The target is a DUF4878 domain-containing protein from Anaerobiospirillum, or possibly one domain of it.

Target sequence: MASKLTLIALALSATLISSACSEQSKPDKVAKNFLDSIYSGNVNHAVKLMYKPKDAAAYEDDLVAQIKSISQKARIGANTLGGYKGAQTISVSDEGDEHIVSMQLSFGDGTELESVTTLVKHDNSYLVKLL

Starting minibinder: MKKRREEIALAIKVIRYGKRLYRLLIKKAEEKNNDELRAIMNALISVMDDFRFFNEDPKEVFKVLFELAKKMAEIVGDDEEIEELEEELEEEVE

This is the structural model for those sequences.
């Protein structure tokens, strides 16, 4: 078992290296793109990465408003933490046709937070599904 | 390391219960066209967004999910799936 210090440094450097190796794991790449879009204010891109549930299709404008609100709040919070620096995969857990990706978010002041993103595989694409 | 794995497992459990509650709410709201059930669905969406994006404590999220399941049970009445969900969430809140 690696020491705590080795694991943290390995997670930063090895997450970059593991992300290169983990480019074969498409769900965590989509989850990272989604979070990057949220924190950069690219609301339309974030929404394009989402699975639109067929029973909720009539409220797509509400979905865009929801994501805009989440993005605005996230960017304000990130600014108080020295700016968003990126997201690195912690784990991918498969639950049937759903994939749960846990990511470590890093900020400019050294704060690290965890975010959990659920994805579904649909027509050979991974799409974000919040619920 | 052990603590991180336990936190991830707890997060997955929150997501499972949130999705199960969401599916039941959609099913019952379609059956009744009930504005109270839709309000519960909106509250569920809000707490799951707080959990997912704003680092809300999973234990606090379980408390909210339990209260939402209780409210759904009051509105719908006798329903085995809702009662089972409520009981399971009560155990998580302990």
């Amino acid at each position: 078992m690696a020491s705590k210090l080795t694991l943290i440094a390995l997670a930063l450097s090895a997450t970059l290296i593991s992300s290169a190796c983990s480019e074969q794991s498409k769900p965590d790449k989509v989850a990272k793109n989604f979070l990057d879009s949220i924190y950069s204010g690219n609301v339309n891109h974030a929404v394009k990465l989402m699975y639109k549930p067929k029973d909720a299709a009539a409220y797509e404008d509400d979905l865009v408003a929801q994501i805009k609100s989440i993005s605005q709040k996230a960017r304000i919070g990130a600014n108080t933490l020295g700016g968003y620096k990126g997201a690195q995969t912690i784990s991918v857990s498969d639950e049937g046709d759903e994939h749960i990706v846990s990511m470590q978010l890093s900020f400019g002041d050294g704060t690290e937070l965890e975010s959990v993103t659920t994805l579904v595989k649909h027509d050979n694409s991974y799409l974000v599904k919040l619920l | 390391m052990k603590k991180r794995r336990e936190e991830i497992a707890l997060a997955i459990k929150v997501i499972r219960y949130g999705k199960r509650l969401y599916r039941l709410l959609i099913k019952k709201a379609e059956e009744k066209n009930n504005d109270e059930l839709r309000a519960i669905m909106n509250a569920l969406i809000s707490v799951m967004d707080d959990f997912r994006f704003f680092n809300e404590d999973p234990k606090e999220v379980f408390k909210v999910l339990f209260e939402l399941a209780k409210k759904m049970a009051e509105i719908v009445g006798d329903d085995e799936e809702i009662e089972e969900l409520e009981e399971e969430l009560e155990e998580e809140v302990e």

All structures here are computed, and so is every verdict on whether a mutation helps, harms or leaves binding alone; nothing is measured.

## Ile12 to serine

I12S makes a poorer predicted binder than the starting sequence, which remains the working design. Ile12, in the binder's first helix, rests against Ile100 on a target strand. With serine the complex cannot be modelled reliably, perhaps because so small and polar a side chain leaves that hydrophobic surface uncovered.

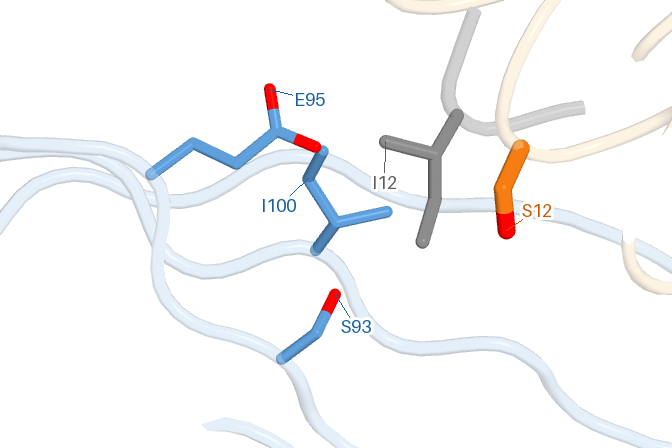
I12S near target Ser93, Glu95 and Ile100, with the old side chain gray, the new one orange and target residues blue. Dashes in these pictures mark polar contacts in a single prediction; only those that persist from model to model count as bonds in the text.

## Phe53 to methionine

With F53M, the modelled interaction gets much weaker. Phe53, in the second helix, nestles among the target's Phe34, Leu35, Ile70 and Leu130. Methionine yields no dependable placement, suggesting that a flexible hydrophobic chain is a poor substitute for the ring.

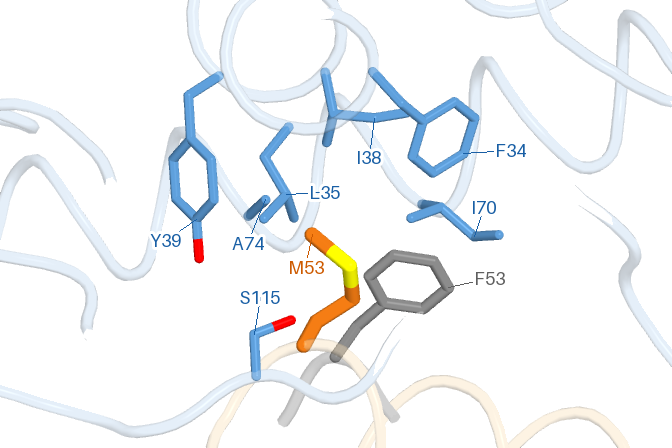
F53M with target Phe34, Leu35, Ile38 and Ile70.

## Ile15 to proline

I15P is a far poorer predicted binder. Ile15 lies against target Val116, and the variant's position on the target is uncertain. Proline lacks the amide hydrogen a helix needs, so it probably distorts the first helix as well as removing a well-fitting side chain.

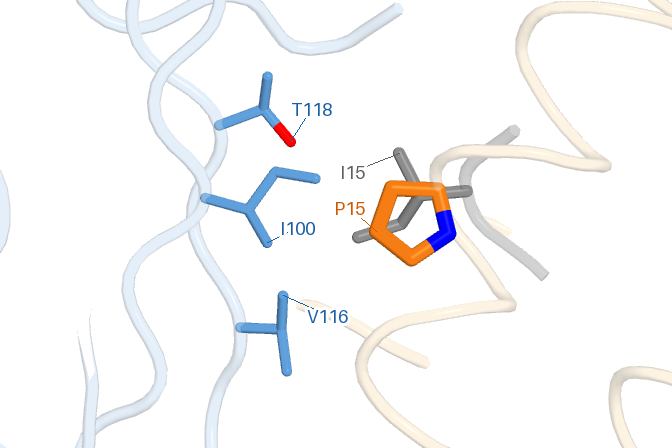
I15P beside target Ile100, Val116 and Thr118.

## Glu30 to leucine

E30L leaves the modelled interaction essentially unchanged and is not kept. Neither side chain at this first-helix position touches the target consistently. Binder Arg52 stops packing against target Val116, at no evident cost.

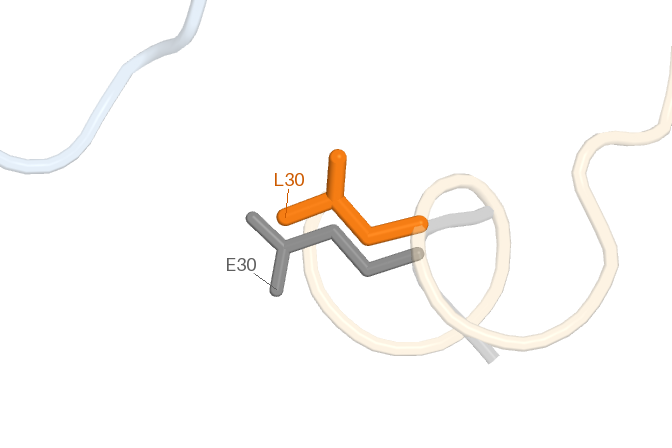
E30L, with the old binder overlaid on the new pose and no target residue close enough to draw.

## Arg16 to lysine

Predicted binding holds steady with R16K, so arginine stays. Both residues form a salt bridge from the first helix to target Glu95, which suggests that the charge is what counts. Elsewhere, binder Arg52 gains a backbone hydrogen bond with target Val116, while binder Ile8 loses touch with target Ile90.

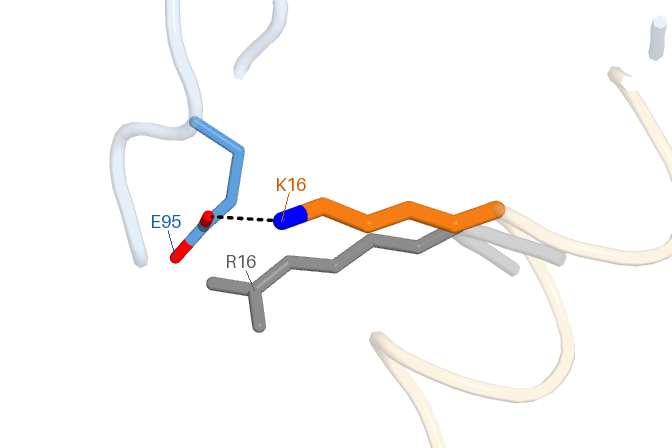
R16K opposite target Glu95.

## Phe53 to leucine

F53L weakens the modelled interaction. The ring's contacts with the target's hydrophobic cluster give way to an uncertain binding arrangement. Leucine costs less than methionine did, but it probably lacks the reach and flat face of phenylalanine.

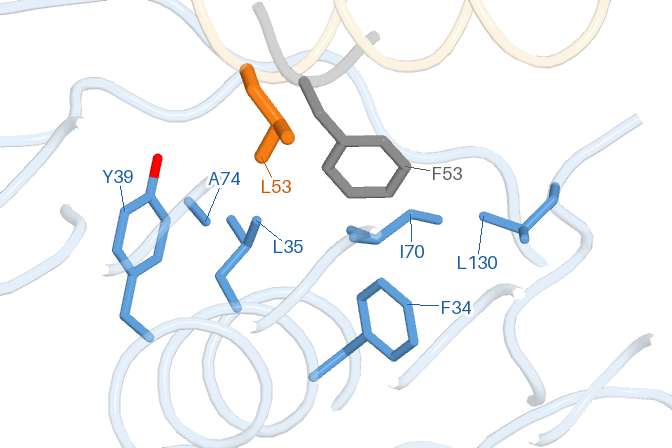
F53L among target Phe34, Leu35, Ile70 and Leu130.

## Phe53 to asparagine

Predicted binding drops sharply with F53N, and again no trustworthy complex emerges. A short polar amide would find few hydrogen-bond partners among the hydrophobic target side chains that surround the ring.

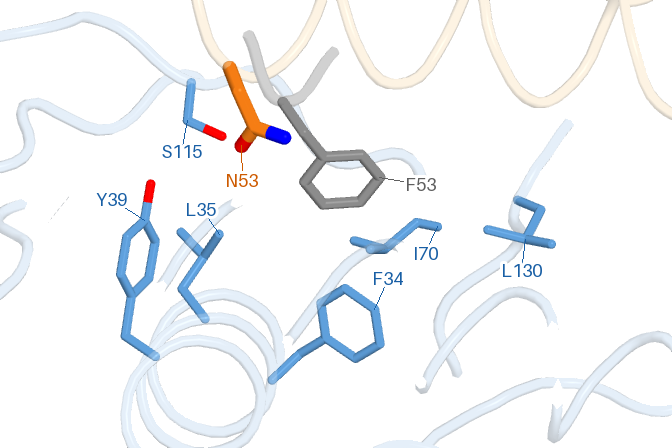
F53N with target Phe34, Leu35, Ile70 and Leu130.

## Ile15 to tyrosine

I15Y gives a poorer predicted binder. Tyrosine still meets target Val116, and binder Phe53 even gains contact with target Ile38 and a backbone hydrogen bond to target Tyr39. These contacts do not explain the loss, though the site may prefer a compact aliphatic residue.

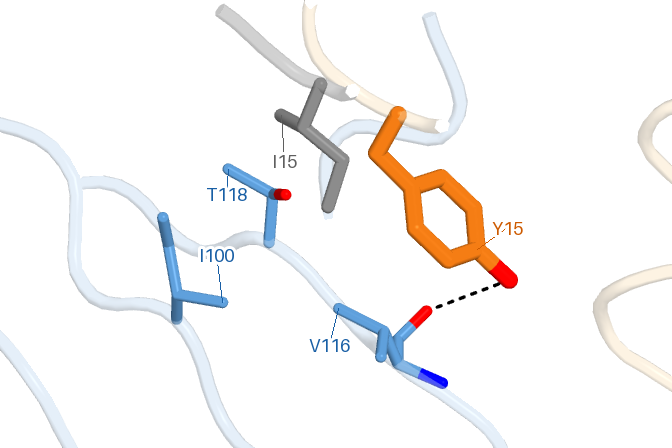
I15Y next to target Ile100, Val116 and Thr118.

## Ala11 to isoleucine

The modelled interaction gets stronger with A11I, which becomes the working design. Ala11, in the first helix, only grazes target Val116, whereas isoleucine sits against it and probably fills spare hydrophobic space. Binder Lys19 also reaches target Leu131, while binder Arg52 and Phe53 give up packing against target Val116 and Leu130, respectively.

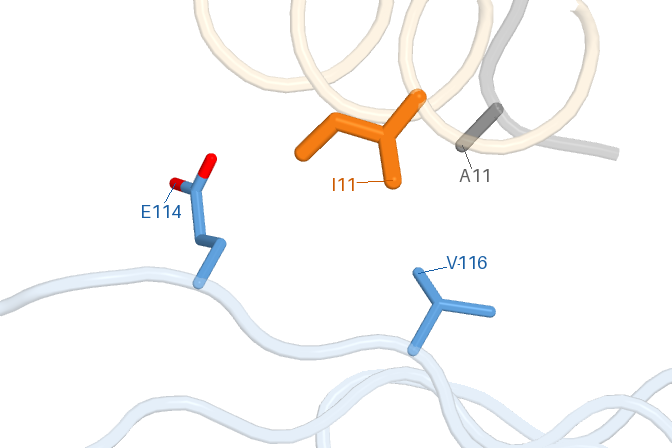
A11I facing target Glu114 and Val116.

## Arg4 to lysine

R4K is a poorer predicted binder than the A11I working design. Early in the first helix, lysine keeps both of arginine's interactions, the contact with target Ile90 and the salt bridge to target Glu114. Farther along, binder Lys19 slips off target Leu131, but the local contacts offer no clear explanation.

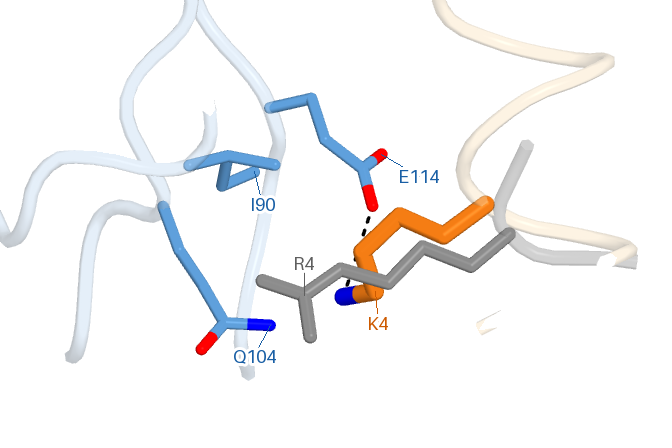
R4K near target Ile90, Gln104 and Glu114.

## Ser46 to glycine

S46G makes no appreciable difference to the modelled interaction and is set aside. This second-helix position has no lasting contact with the target in either form, and the helix appears to tolerate glycine's flexibility.

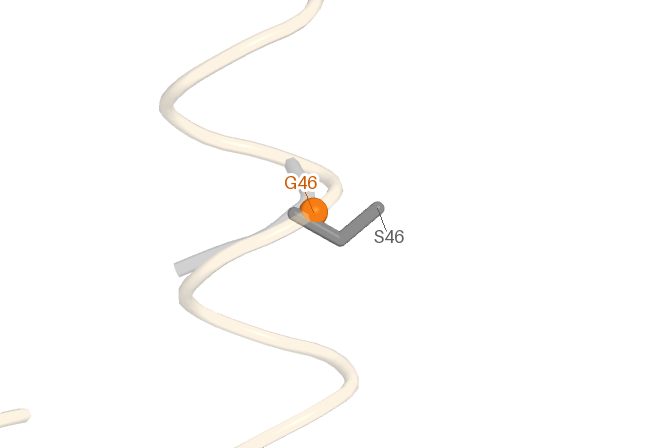
S46G, with no target residue near enough to be shown.

## Ile12 to glycine

With I12G, predicted binding falls steeply. In the working design Ile12 spans target Ile100 and Val116, while glycine only brushes target Glu95 and Ile100. Taken with the serine variant, this suggests that the position needs hydrophobic bulk, and glycine may loosen the helix too.

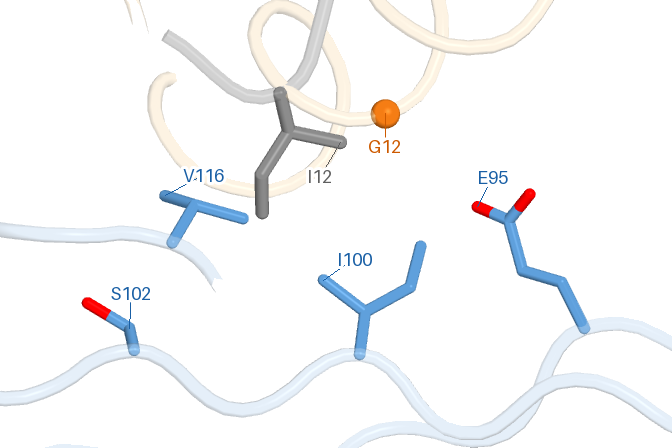
I12G over target Glu95, Ile100, Ser102 and Val116.

## Phe53 to isoleucine

F53I makes the modelled interaction weaker. Phe53 now leans on target Ile70, and isoleucine keeps that contact and adds target Ala74, so lost partners are not the explanation. Since methionine, leucine and asparagine also fall short, the ring's size and shape probably matter.

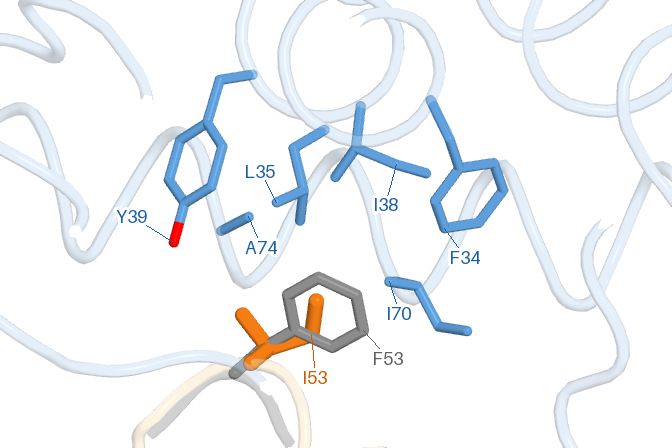
F53I with target Phe34, Ile38, Ile70 and Ala74.

## Phe54 to glycine

F54G is a much better predicted binder and joins A11I in the working design. Phe54, in the loop after the second helix, lies against target Lys73 and Ala74, whereas glycine makes no persistent contact. Meanwhile binder Lys19 and Arg52 gain hydrogen bonds to the backbone of target Leu130 and Val116, respectively. Removing the ring, or freeing the loop, plausibly lets both helices settle better.

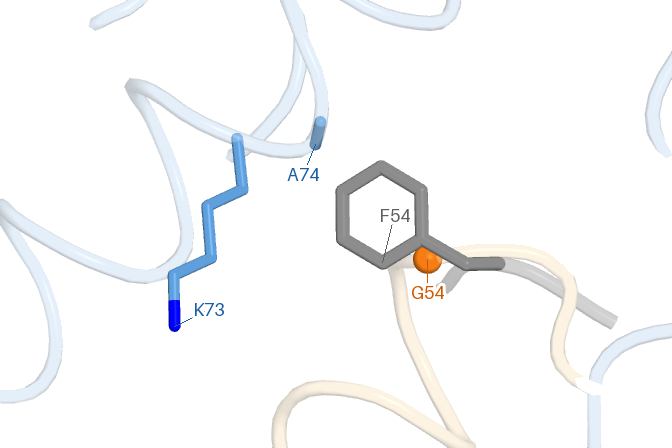
F54G beside target Lys73 and Ala74.

## Asp49 to leucine

Against this new working design, D49L greatly weakens the modelled interaction. From the second helix, Asp49 hydrogen-bonds to target Gln66 and touches target Ile70. Leucine keeps Ile70 and reaches target Leu130, but cannot make that bond. Binder Lys19 also loses its packing against target Thr118 and its bonds to the backbone of target Lys129 and Leu130, and sits near the like charge of Lys129. The longer side chain may disturb this polar network.

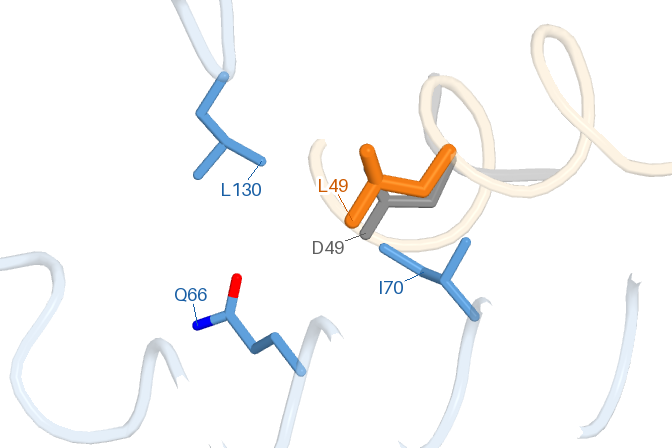
D49L among target Gln66, Ile70 and Leu130.

## Glu7 to arginine

E7R turns out a poorer predicted binder. Glu7, in the first helix, sits near the like-charged target Glu114, and arginine converts that repulsion into a salt bridge. However, the binder shifts: its Ile8 leaves target Ile90 and Ser102, and its Arg4 stops packing against Glu114. New contacts, including binder Ile15 with target Ile100 and binder Phe51 with target Val116, apparently do not compensate.

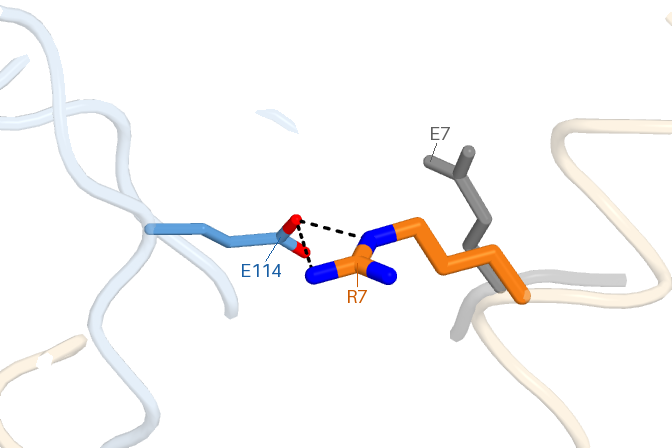
E7R and target Glu114, with the old binder superposed on the new pose.

## Asn55 to phenylalanine

The modelled interaction gets far weaker with N55F. Both side chains at this loop position touch target Leu113, but with the ring the binder sits differently. Its Arg4 and Ile8 come away from target Ile90, despite a new hydrogen bond from Arg4 to target Ser102. The extra bulk probably levers the first helix out of place.

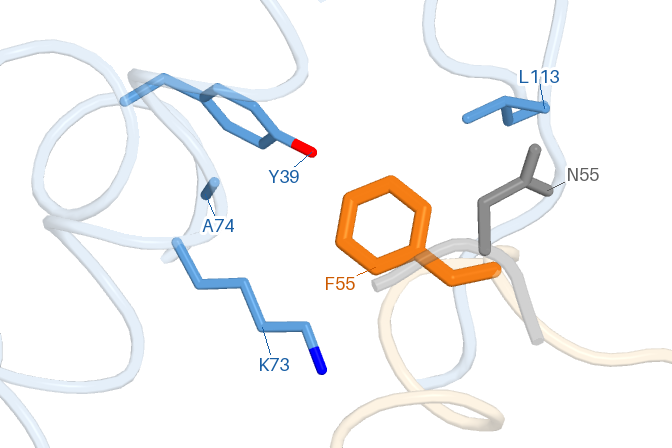
N55F near target Tyr39, Lys73, Ala74 and Leu113.

## Lys19 to arginine

K19R gives a markedly poorer predicted binder. From the first helix, Lys19 forms a salt bridge with target Glu98, hydrogen-bonds to Thr118 and the backbone of Lys129 and Leu130, and rests on Thr118 and Leu131. Arginine keeps all but the Thr118 hydrogen bond, while binder Arg52 loses its bond to the target's Val116 backbone. The broad guanidinium may fit badly where lysine's compact tip fits well.

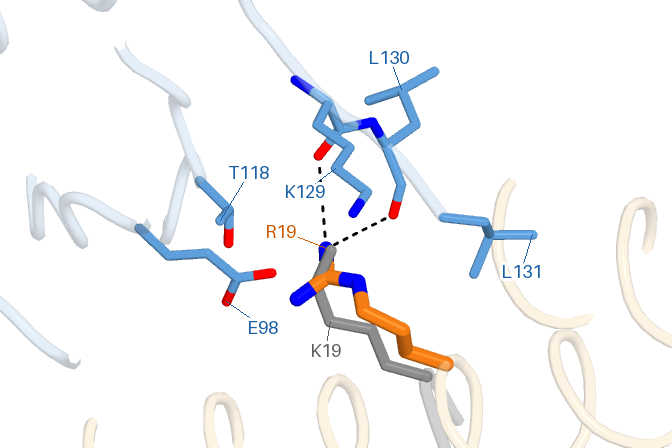
K19R surrounded by target Glu98, Thr118, Lys129, Leu130 and Leu131.

## Asp49 to glutamate

D49E weakens predicted binding substantially, although the charge is unchanged. Like leucine, glutamate touches target Ile70 and Leu130 but misses the hydrogen bond to Gln66. Binder Lys19 again loses its bonds to the target backbone, and binder Ile12 parts from target Val116. Aspartate's short reach thus appears to matter along with its polarity.

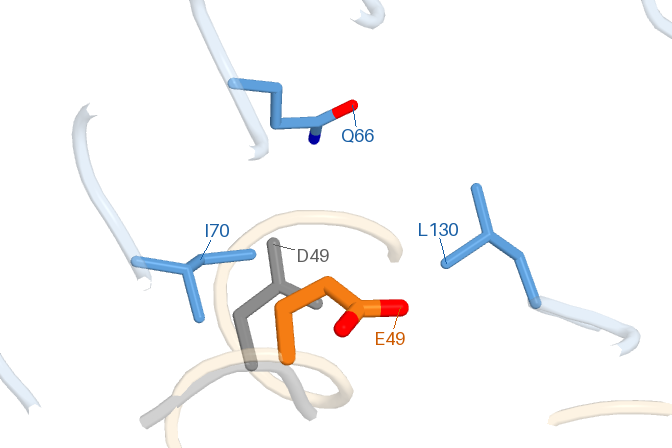
D49E with target Gln66, Ile70 and Leu130.

## What the target asks of a binder

The best design overall carries A11I and F54G and is a far better predicted binder than the starting sequence.

Final minibinder: MKKRREEIALIIKVIRYGKRLYRLLIKKAEEKNNDELRAIMNALISVMDDFRFGNEDPKEVFKVLFELAKKMAEIVGDDEEIEELEEELEEEVE

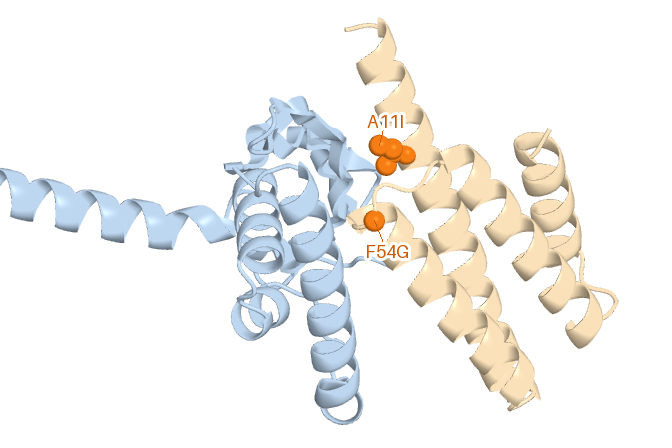
The final complex, with the target pale blue, the binder pale orange and the side chains that differ from the start as orange spheres.

Along the first helix, the predictions favor branched aliphatic residues at binder positions 11, 12 and 15, covering target Val116 and Ile100, with Ile8 against target Ile90. Positive charges flank this patch: arginine at 4 by target Glu114, arginine or lysine at 16 for target Glu95, and lysine at 19 for target Glu98, Thr118 and the nearby backbone.

On the second helix, they favor aspartate at 49 for target Gln66 and phenylalanine at 53 against target Ile38 and Ile70. Binder Arg52, never mutated, bonds to the backbone of target Val116 and Leu130. The following loop does better with glycine at 54 and asparagine at 55 than with phenylalanine at either, while positions 30 and 46 tolerate the changes tried.

The predictions argue against small residues at 12, proline or tyrosine at 15, longer side chains at 19 or 49, and replacing the ring at 53. They also disfavor arginine at 7, where an attractive new salt bridge comes with a displaced binder.